# A minibinder on the loops of NADH ubiquinone oxidoreductase

The binder covered a largely hydrophobic loop of NADH ubiquinone oxidoreductase from Pseudomonadota, along with an arginine-bearing loop, charged strand residues and a small helical patch. All structures and binding outcomes here were computed, and none was measured.

Target sequence: MKQNIFSLGLAGTLMMHCASGFADDLLIDDFSDDASSRWEFIADGVMGGVSYGSVQFNHVEKNDVMILSGTVSTENNGGFIQARRALSVDKTRDYQGIMLTVKGNGEEYFLHLRSFWTLLPWQYYQAGFKTDSNWKEVAIPFSAFKPSSRVLPKNIASKDVESLGVVAFGRDHEASITITDIRLY

Starting minibinder, 68 residues in four helices: GYDWEAVARDPELRANMRRFLEVKREQGMTREQVYELLLRLAEIARDEIPEEDRAGVREYYRRMVFEL

Structure prediction before any mutation:
């Protein structure tokens, strides 16, 4: 049955909700300490693209931050730059989503989640969010993430996530996004 | 198209493939059966794969399944 194939990568949800009620926020990254060792910059050169940029780590306005910036070009069937890190999420806890504290240049950015089922580079779960020039908190529930491929399970839960990418994607534009906090909630 | 040598060296994709193979082995599948499963999934999602990359996906799956 095709549905059974799609569900193979989805670990059964642990029914720990009574033990954890409302899960307290879990800090993914506040960009303190050796943050550059946790994050990797990746551009679309892996698929022949010509986008370029960098990820940088600074102390700005009393906060440690990660800055993703560059030029996104769809030439040569490309169209992304990203910063990505591994995650290790407690499988006994059930989180509702990812919260980021960000500011940017008014462009839309995306989170990409990779899971156990991510066997090809274009397989991920994606959700978008808008930025503006002021700091704001952006809460993205896991239910807002959509699979990039029909062979991926329809839904992703916190226990399935193996890495998180912050991505400028999908059109020609200048990327400039600054992040000071990423949490599970 | 994709640089399939770079894809084959992606640490996260390799780690995921190793975990996938381990799960399938624990379920009683041989490497040959896992490769056949991955080819069926690629056929199901054929229109999601640029034509120029279809052979690359099949060779990548073969390489990963039998070399990891």
């Amino acid at each position: 049955m095709k549905q059974n194939i799609f569900s193979l990568g989805l670990a059964g949800t642990l029914m720990m909700h009574c033990a954890s009620g409302f899960a307290d926020d879990l800090l993914i990254d506040d960009f303190s300490d050796d943050a550059s060792s946790r994050w990797e910059f990746i551009a679309d050169g892996v698929m022949g693209g010509v986008s370029y940029g960098s990820v940088q780590f600074n102390h700005v306005e009393k906060n440690d931050v990660m800055i993703l910036s560059g030029t996104v070009s769809t030439e040569n069937n490309g169209g992304f730059i990203q910063a990505r890190r591994a995650l290790s999420v407690d499988k006994t806890r059930d989180y509702q989503g990812i919260m980021l504290t960000v500011k940017g240049n008014g462009e839309e950015y995306f989170l990409h989640l990779r899971s156990f089922w991510t066997l090809l580079p274009w397989q991920y779960y994606q959700a978008g969010f808008k930025t503006d020039s002021n700091w704001k908190e952006v809460a993205i529930p896991f239910s807002a993430f959509k699979p990039s491929s029909r062979v991926l399970p329809k839904n992703i839960a916190s226990k399935d996530v193996e890495s998180l990418g912050v991505v400028a994607f999908g059109r020609d534009h200048e990327a400039s996004i600054t992040i000071t906090d990423i949490r599970l909630y | 198209g994709y640089d399939w040598e770079a894809v084959a060296r992606d640490p996260e994709l390799r780690a995921n493939m190793r975990r996938f193979l381990e799960v399938k082995r624990e379920q009683g599948m041989t490497r040959e059966q896992v490769y056949e499963l991955l080819l069926r999934l690629a056929e199901i999602a054929r229109d999601e794969i640029p034509e120029e990359d279809r052979a690359g996906v099949r060779e990548y799956y073969r390489r990963m399944v039998f070399e990891l």

Each mutant was built on and compared with the template, the best design up to that point. Edits were carried forward only where stated.

## Polar contacts of helices 2 and 3

The first mutant combined M17I, E48I and Y61H. Binder Met17 and Tyr61 had touched target Leu119 and Leu120, respectively, while binder Glu48 had hydrogen-bonded to target Ser149 and Arg150 and formed a salt bridge with the latter. With these edits, predicted binding weakened sharply. The new Ile17 and His61 kept their partners, but Ile48 merely rested against target Ser149. Placing a hydrocarbon at this polar site may have hurt, although no edit was isolated.

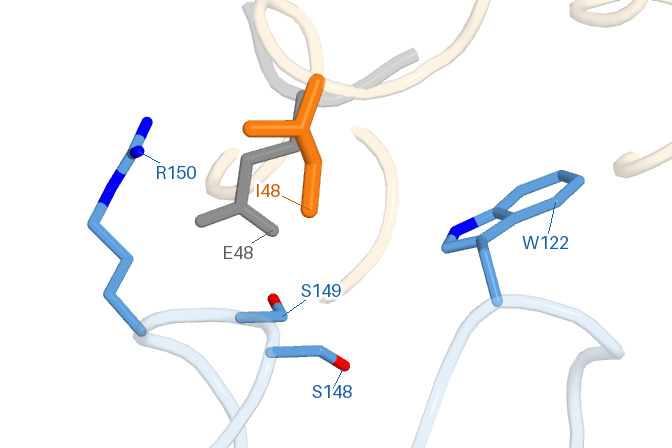
E48I beside target Ser149 and Arg150, with the old side chain gray, the new one orange and target residues blue. Only one of the repeated predictions is pictured each time, with dashes for its possible hydrogen bonds; the text counts only contacts that most of the models share.

N16W replaced an asparagine that had hydrogen-bonded to the backbone of target Ser115 and Thr118. Against the target, the N16W form was predicted to perform worse than the template. The tryptophan lay against target Arg114, Glu162 and Ser163 but lost the Thr118 bond. Its bulk probably displaced binder Glu12, which let go of target Arg114 and Ser163.

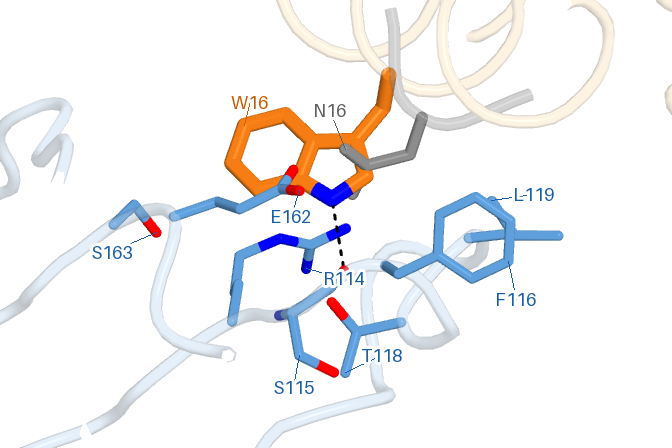
N16W among target Arg114, Ser115, Thr118, Glu162 and Ser163.

E48R reversed the charge of the glutamate bonded to target Ser149 and Arg150. The prediction flagged E48R as a possible no-op for affinity. The arginine lost those bonds and sat near the like charge of target Arg150, suggesting that the salt bridge was dispensable. A long, flexible, polar side chain could perhaps stay comfortably hydrated there.

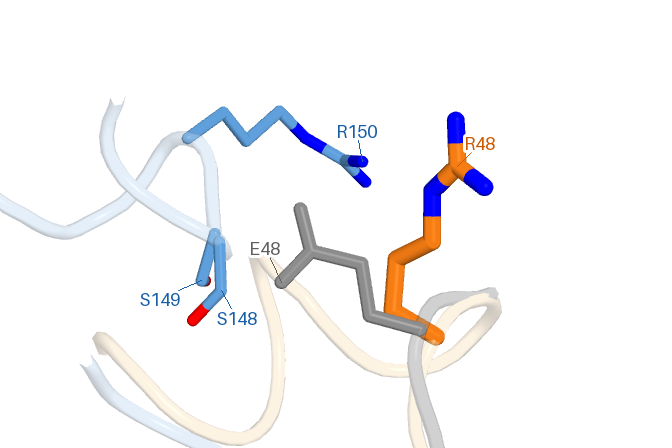
E48R near target Ser149 and Arg150.

## The loop before helix 2

D10L changed an aspartate that had only grazed target Arg84 and Arg114. Modelled binding strength for the D10L variant seemed higher than for the template, and it became the new template. The leucine just brushed target Val46, so any benefit was probably indirect. Binder Glu12, Lys24 and Leu41 gained packing against target Arg84, Phe116 and Trp117, respectively, though some other packing was lost.

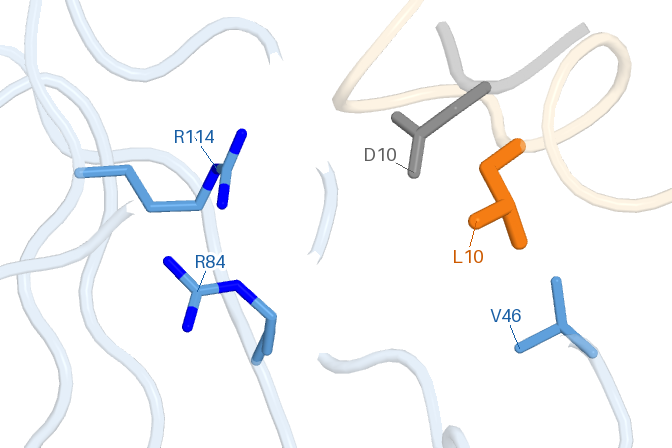
D10L with target Val46, Arg84 and Arg114.

## Helix 3 and its neighbours

E48Y put an aromatic ring in place of the glutamate that held target Ser149 and Arg150. Per the model, E48Y probably lowered affinity for the target by a wide margin. The tyrosine contacted target Ser149 through Val151 and hydrogen-bonded to Arg150, but binder Ile44 lost its hold on target Arg150, as did binder Leu41 on target Val151. Since arginine had been tolerated, the likely trouble was a rigid ring disturbing its neighbours.

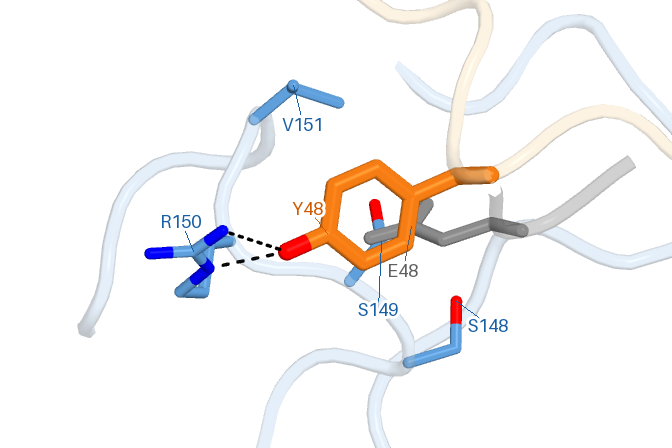
E48Y beside target Ser149, Arg150 and Val151.

P50A altered a loop proline with no lasting target contact. With P50A, the computed affinity of the binder for the target stayed where it was. The alanine also stayed clear of the target, which probably explained the indifference.

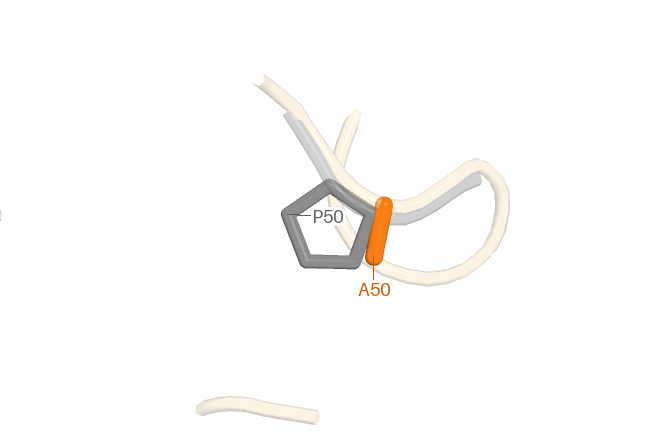
P50A, with no target residue near enough to draw.

L41Q replaced a leucine lying against target Trp117 and Val151. With L41Q, predicted binding held steady. The glutamine kept only target Val151, while binder Leu13 regained target Leu119 and Leu120, contacts it had lost with D10L. These shifts may have cancelled out.

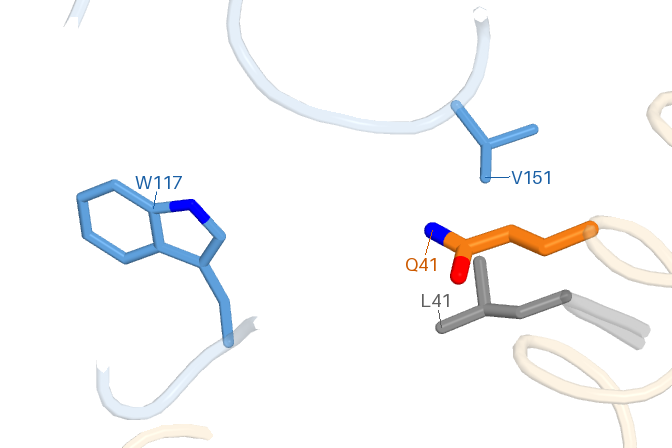
L41Q with target Trp117 and Val151.

The next mutant combined K24M, L41Q and P50A. Binder Lys24 had touched target Phe116, the leucine had met target Trp117 and Val151, and the proline had no regular partner. Against the target, this form was predicted to perform on a par with the template. The methionine made no stable contact, the glutamine kept target Val151, and the alanine remained free. The lysine's contact therefore appeared expendable.

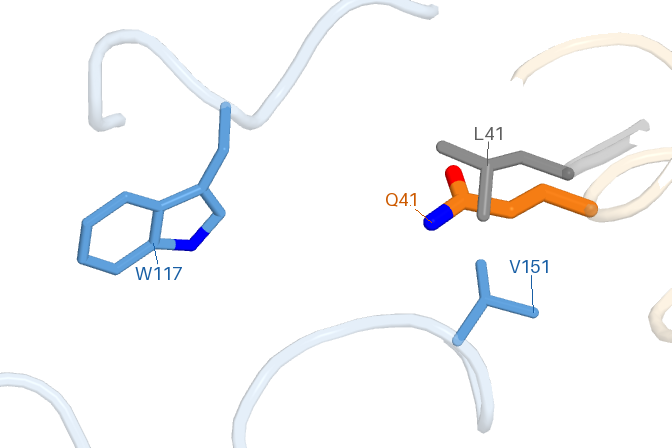
L41Q in the triple mutant, beside target Trp117 and Val151.

## Around the hydrophobic loop

L13I, F20I and L41I introduced isoleucines together. Binder Leu13 had touched target Pro121, binder Phe20 had covered target Phe116, Trp117 and Leu119, and binder Leu41 had met target Trp117 and Val151. The prediction flagged a possible large affinity loss. The new Ile20 kept its partners, but Ile13 only skimmed the loop and Ile41 lost target Trp117. Branching close to the backbone may have spoiled the fit, though no single edit could be blamed.

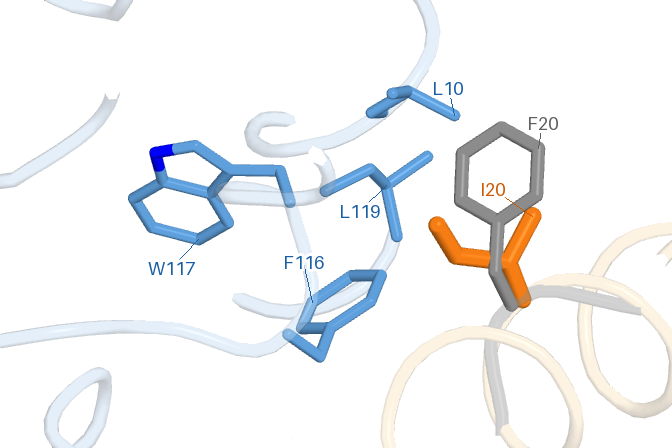
F20I near target Phe116, Trp117 and Leu119, with the old binder laid onto the new pose.

Another mutant joined A8L, the reversion L10D, and L41Q. Binder Ala8 had no regular partner, binder Leu10 had brushed target Val46, and binder Leu41 had touched target Trp117 and Val151. Computed binding strength for this variant seemed higher than for the template, and all three edits passed into the new template. Binder Leu8 stayed off the target, the restored aspartate grazed target Arg84, and the glutamine kept target Val151. Binder Leu13 and Asn16 gained packing on the hydrophobic loop, but L41Q alone had done that too, so the contacts did not explain the gain.

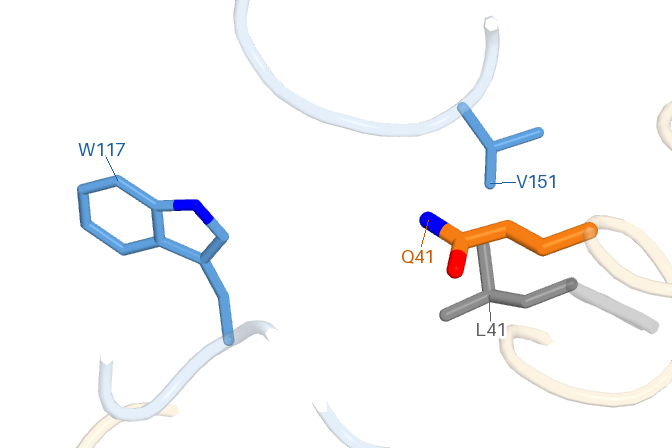
L41Q, made alongside A8L and L10D, with target Trp117 and Val151.

## The charged rim

R19Y removed an arginine that had rested on target Phe116, paired with target Glu162 and sat near target Lys91. Per the model, R19Y probably did not alter affinity for the target. The tyrosine lay against target Phe116 and Glu162. Relief from repulsion by the lysine may have offset the lost salt bridge.

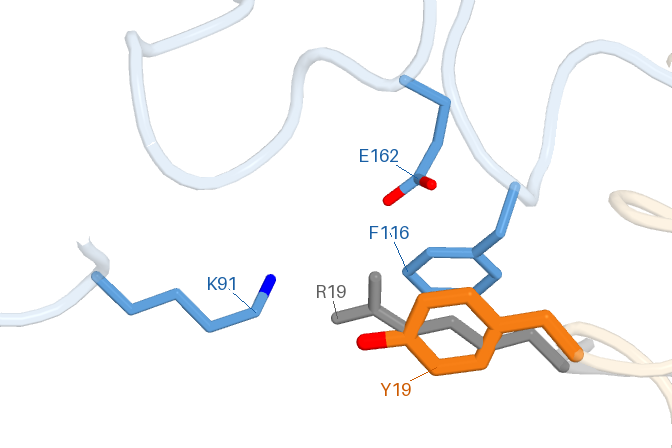
R19Y among target Lys91, Phe116 and Glu162.

D3G trimmed a loop residue that had scarcely reached target Val46. With D3G, the binder's expected affinity stayed where it was. The glycine made similarly faint contact, suggesting that the side chain had contributed little.

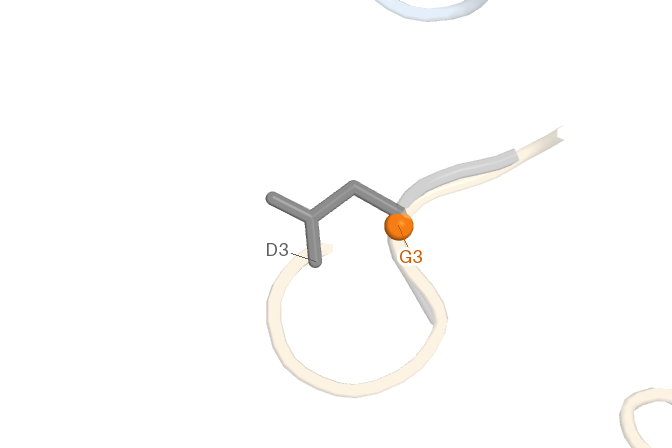
D3G, with no target residue within drawing distance.

D47V, E48L and Y61E came together. Both binder acids had formed salt bridges with target Arg150, and the tyrosine had leaned on target Leu120. With these edits, modelled binding weakened greatly. The valine lost contact, the leucine kept only target Ser149, and the new glutamate hardly reached target Leu120, which binder Trp4 also released. Both a less polar rim and a charge beside the hydrophobic loop could have contributed.

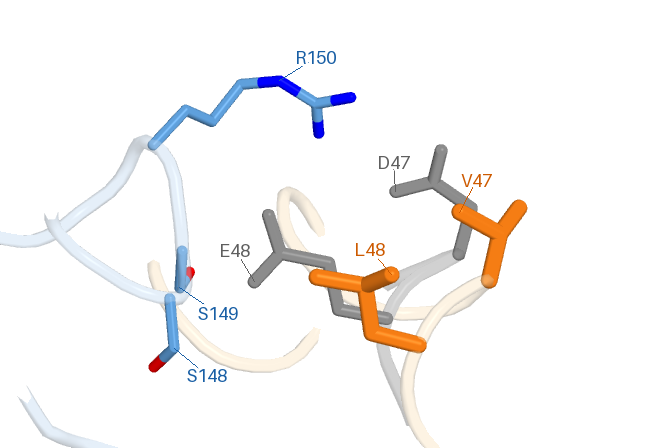
E48L and D47V near target Ser149 and Arg150.

D47R reversed the charge of the aspartate paired with target Arg150. Against the target, the D47R form was predicted to perform about as well as the template. The arginine found no lasting partner, so this salt bridge seemed optional, at least with binder Glu48 present.

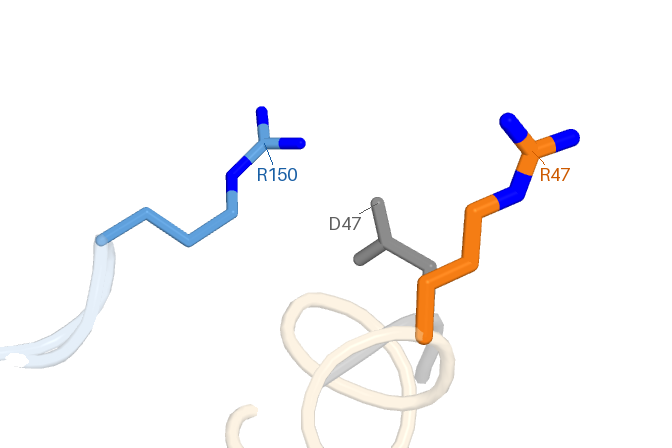
D47R with target Arg150.

## The face of helix 2

G1W, L13V and R19F were combined. Binder Gly1 had grazed target Met47, binder Leu13 had nestled against target Leu119 through Pro121, and binder Arg19 had engaged target Phe116 and Glu162. The prediction flagged a possible steep loss of affinity. The tryptophan still only grazed target Met47, the phenylalanine kept target Phe116, and the valine lost contact. Because an aromatic residue had been tolerated at position 19, shortening binder Leu13 was the likeliest cause, though it was not tested alone.

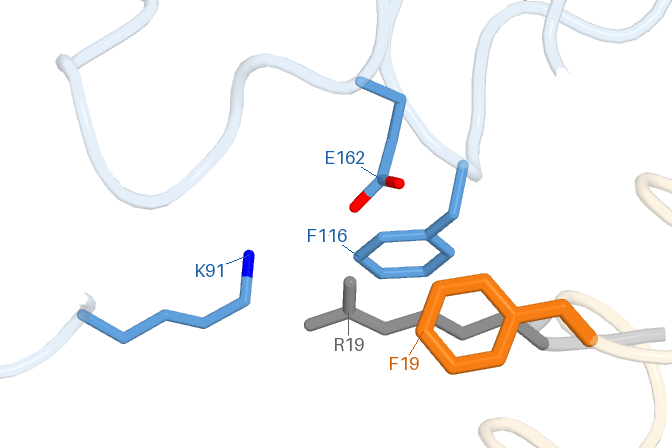
R19F among target Lys91, Phe116 and Glu162.

F20Y added a hydroxyl to the ring covering target Phe116, Trp117 and Leu119. Predicted binding strength for the F20Y variant seemed level with the template. The tyrosine kept the same partners, suggesting that the ring did the packing and the hydroxyl had room.

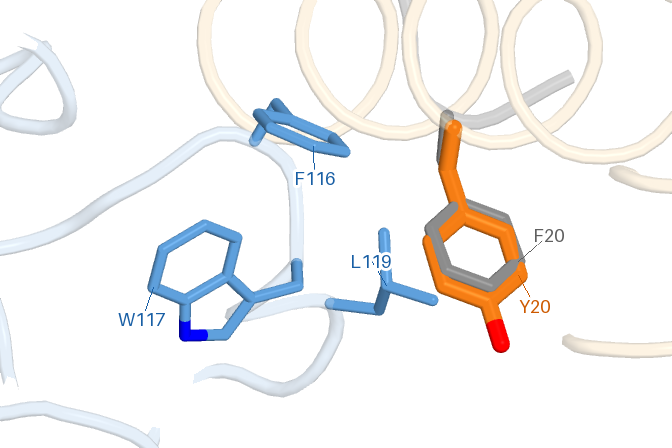
F20Y against target Phe116, Trp117 and Leu119.

## The whole interface

The best design came from the A8L, L10D and L41Q mutant. It differed from the start only by A8L and L41Q, yet was predicted to bind far better, with a confidently modelled interface.

Final sequence: GYDWEAVLRDPELRANMRRFLEVKREQGMTREQVYELLLRQAEIARDEIPEEDRAGVREYYRRMVFEL

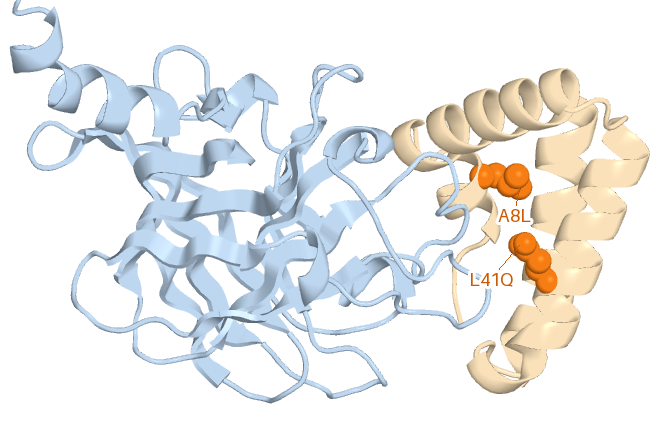
The final complex, with the target pale blue, the binder pale orange and side chains that differ from the start as orange spheres.

The predictions favored hydrophobic cover for the target loop from Phe116 to Trp122. On the binder, this meant leucine at 13 and an aromatic ring at 20, supported by Met17 and Tyr61 and by the unedited Tyr2, Trp4, Val57 and Tyr60. They also favored a compact asparagine at binder position 16, bonded to the target backbone, and a long, flexible, polar residue at 48, facing target Ser149 and Arg150. Binder positions 3, 19, 24, 41, 47 and 50 tolerated change, and individual salt bridges seemed to matter little.

The edits to avoid were tryptophan at 16 and tyrosine at 48. On the weaker evidence of combined edits, the predictions also disfavored aliphatic residues at 48, β-branched residues at 13 or 20, and the loss of binder Tyr61.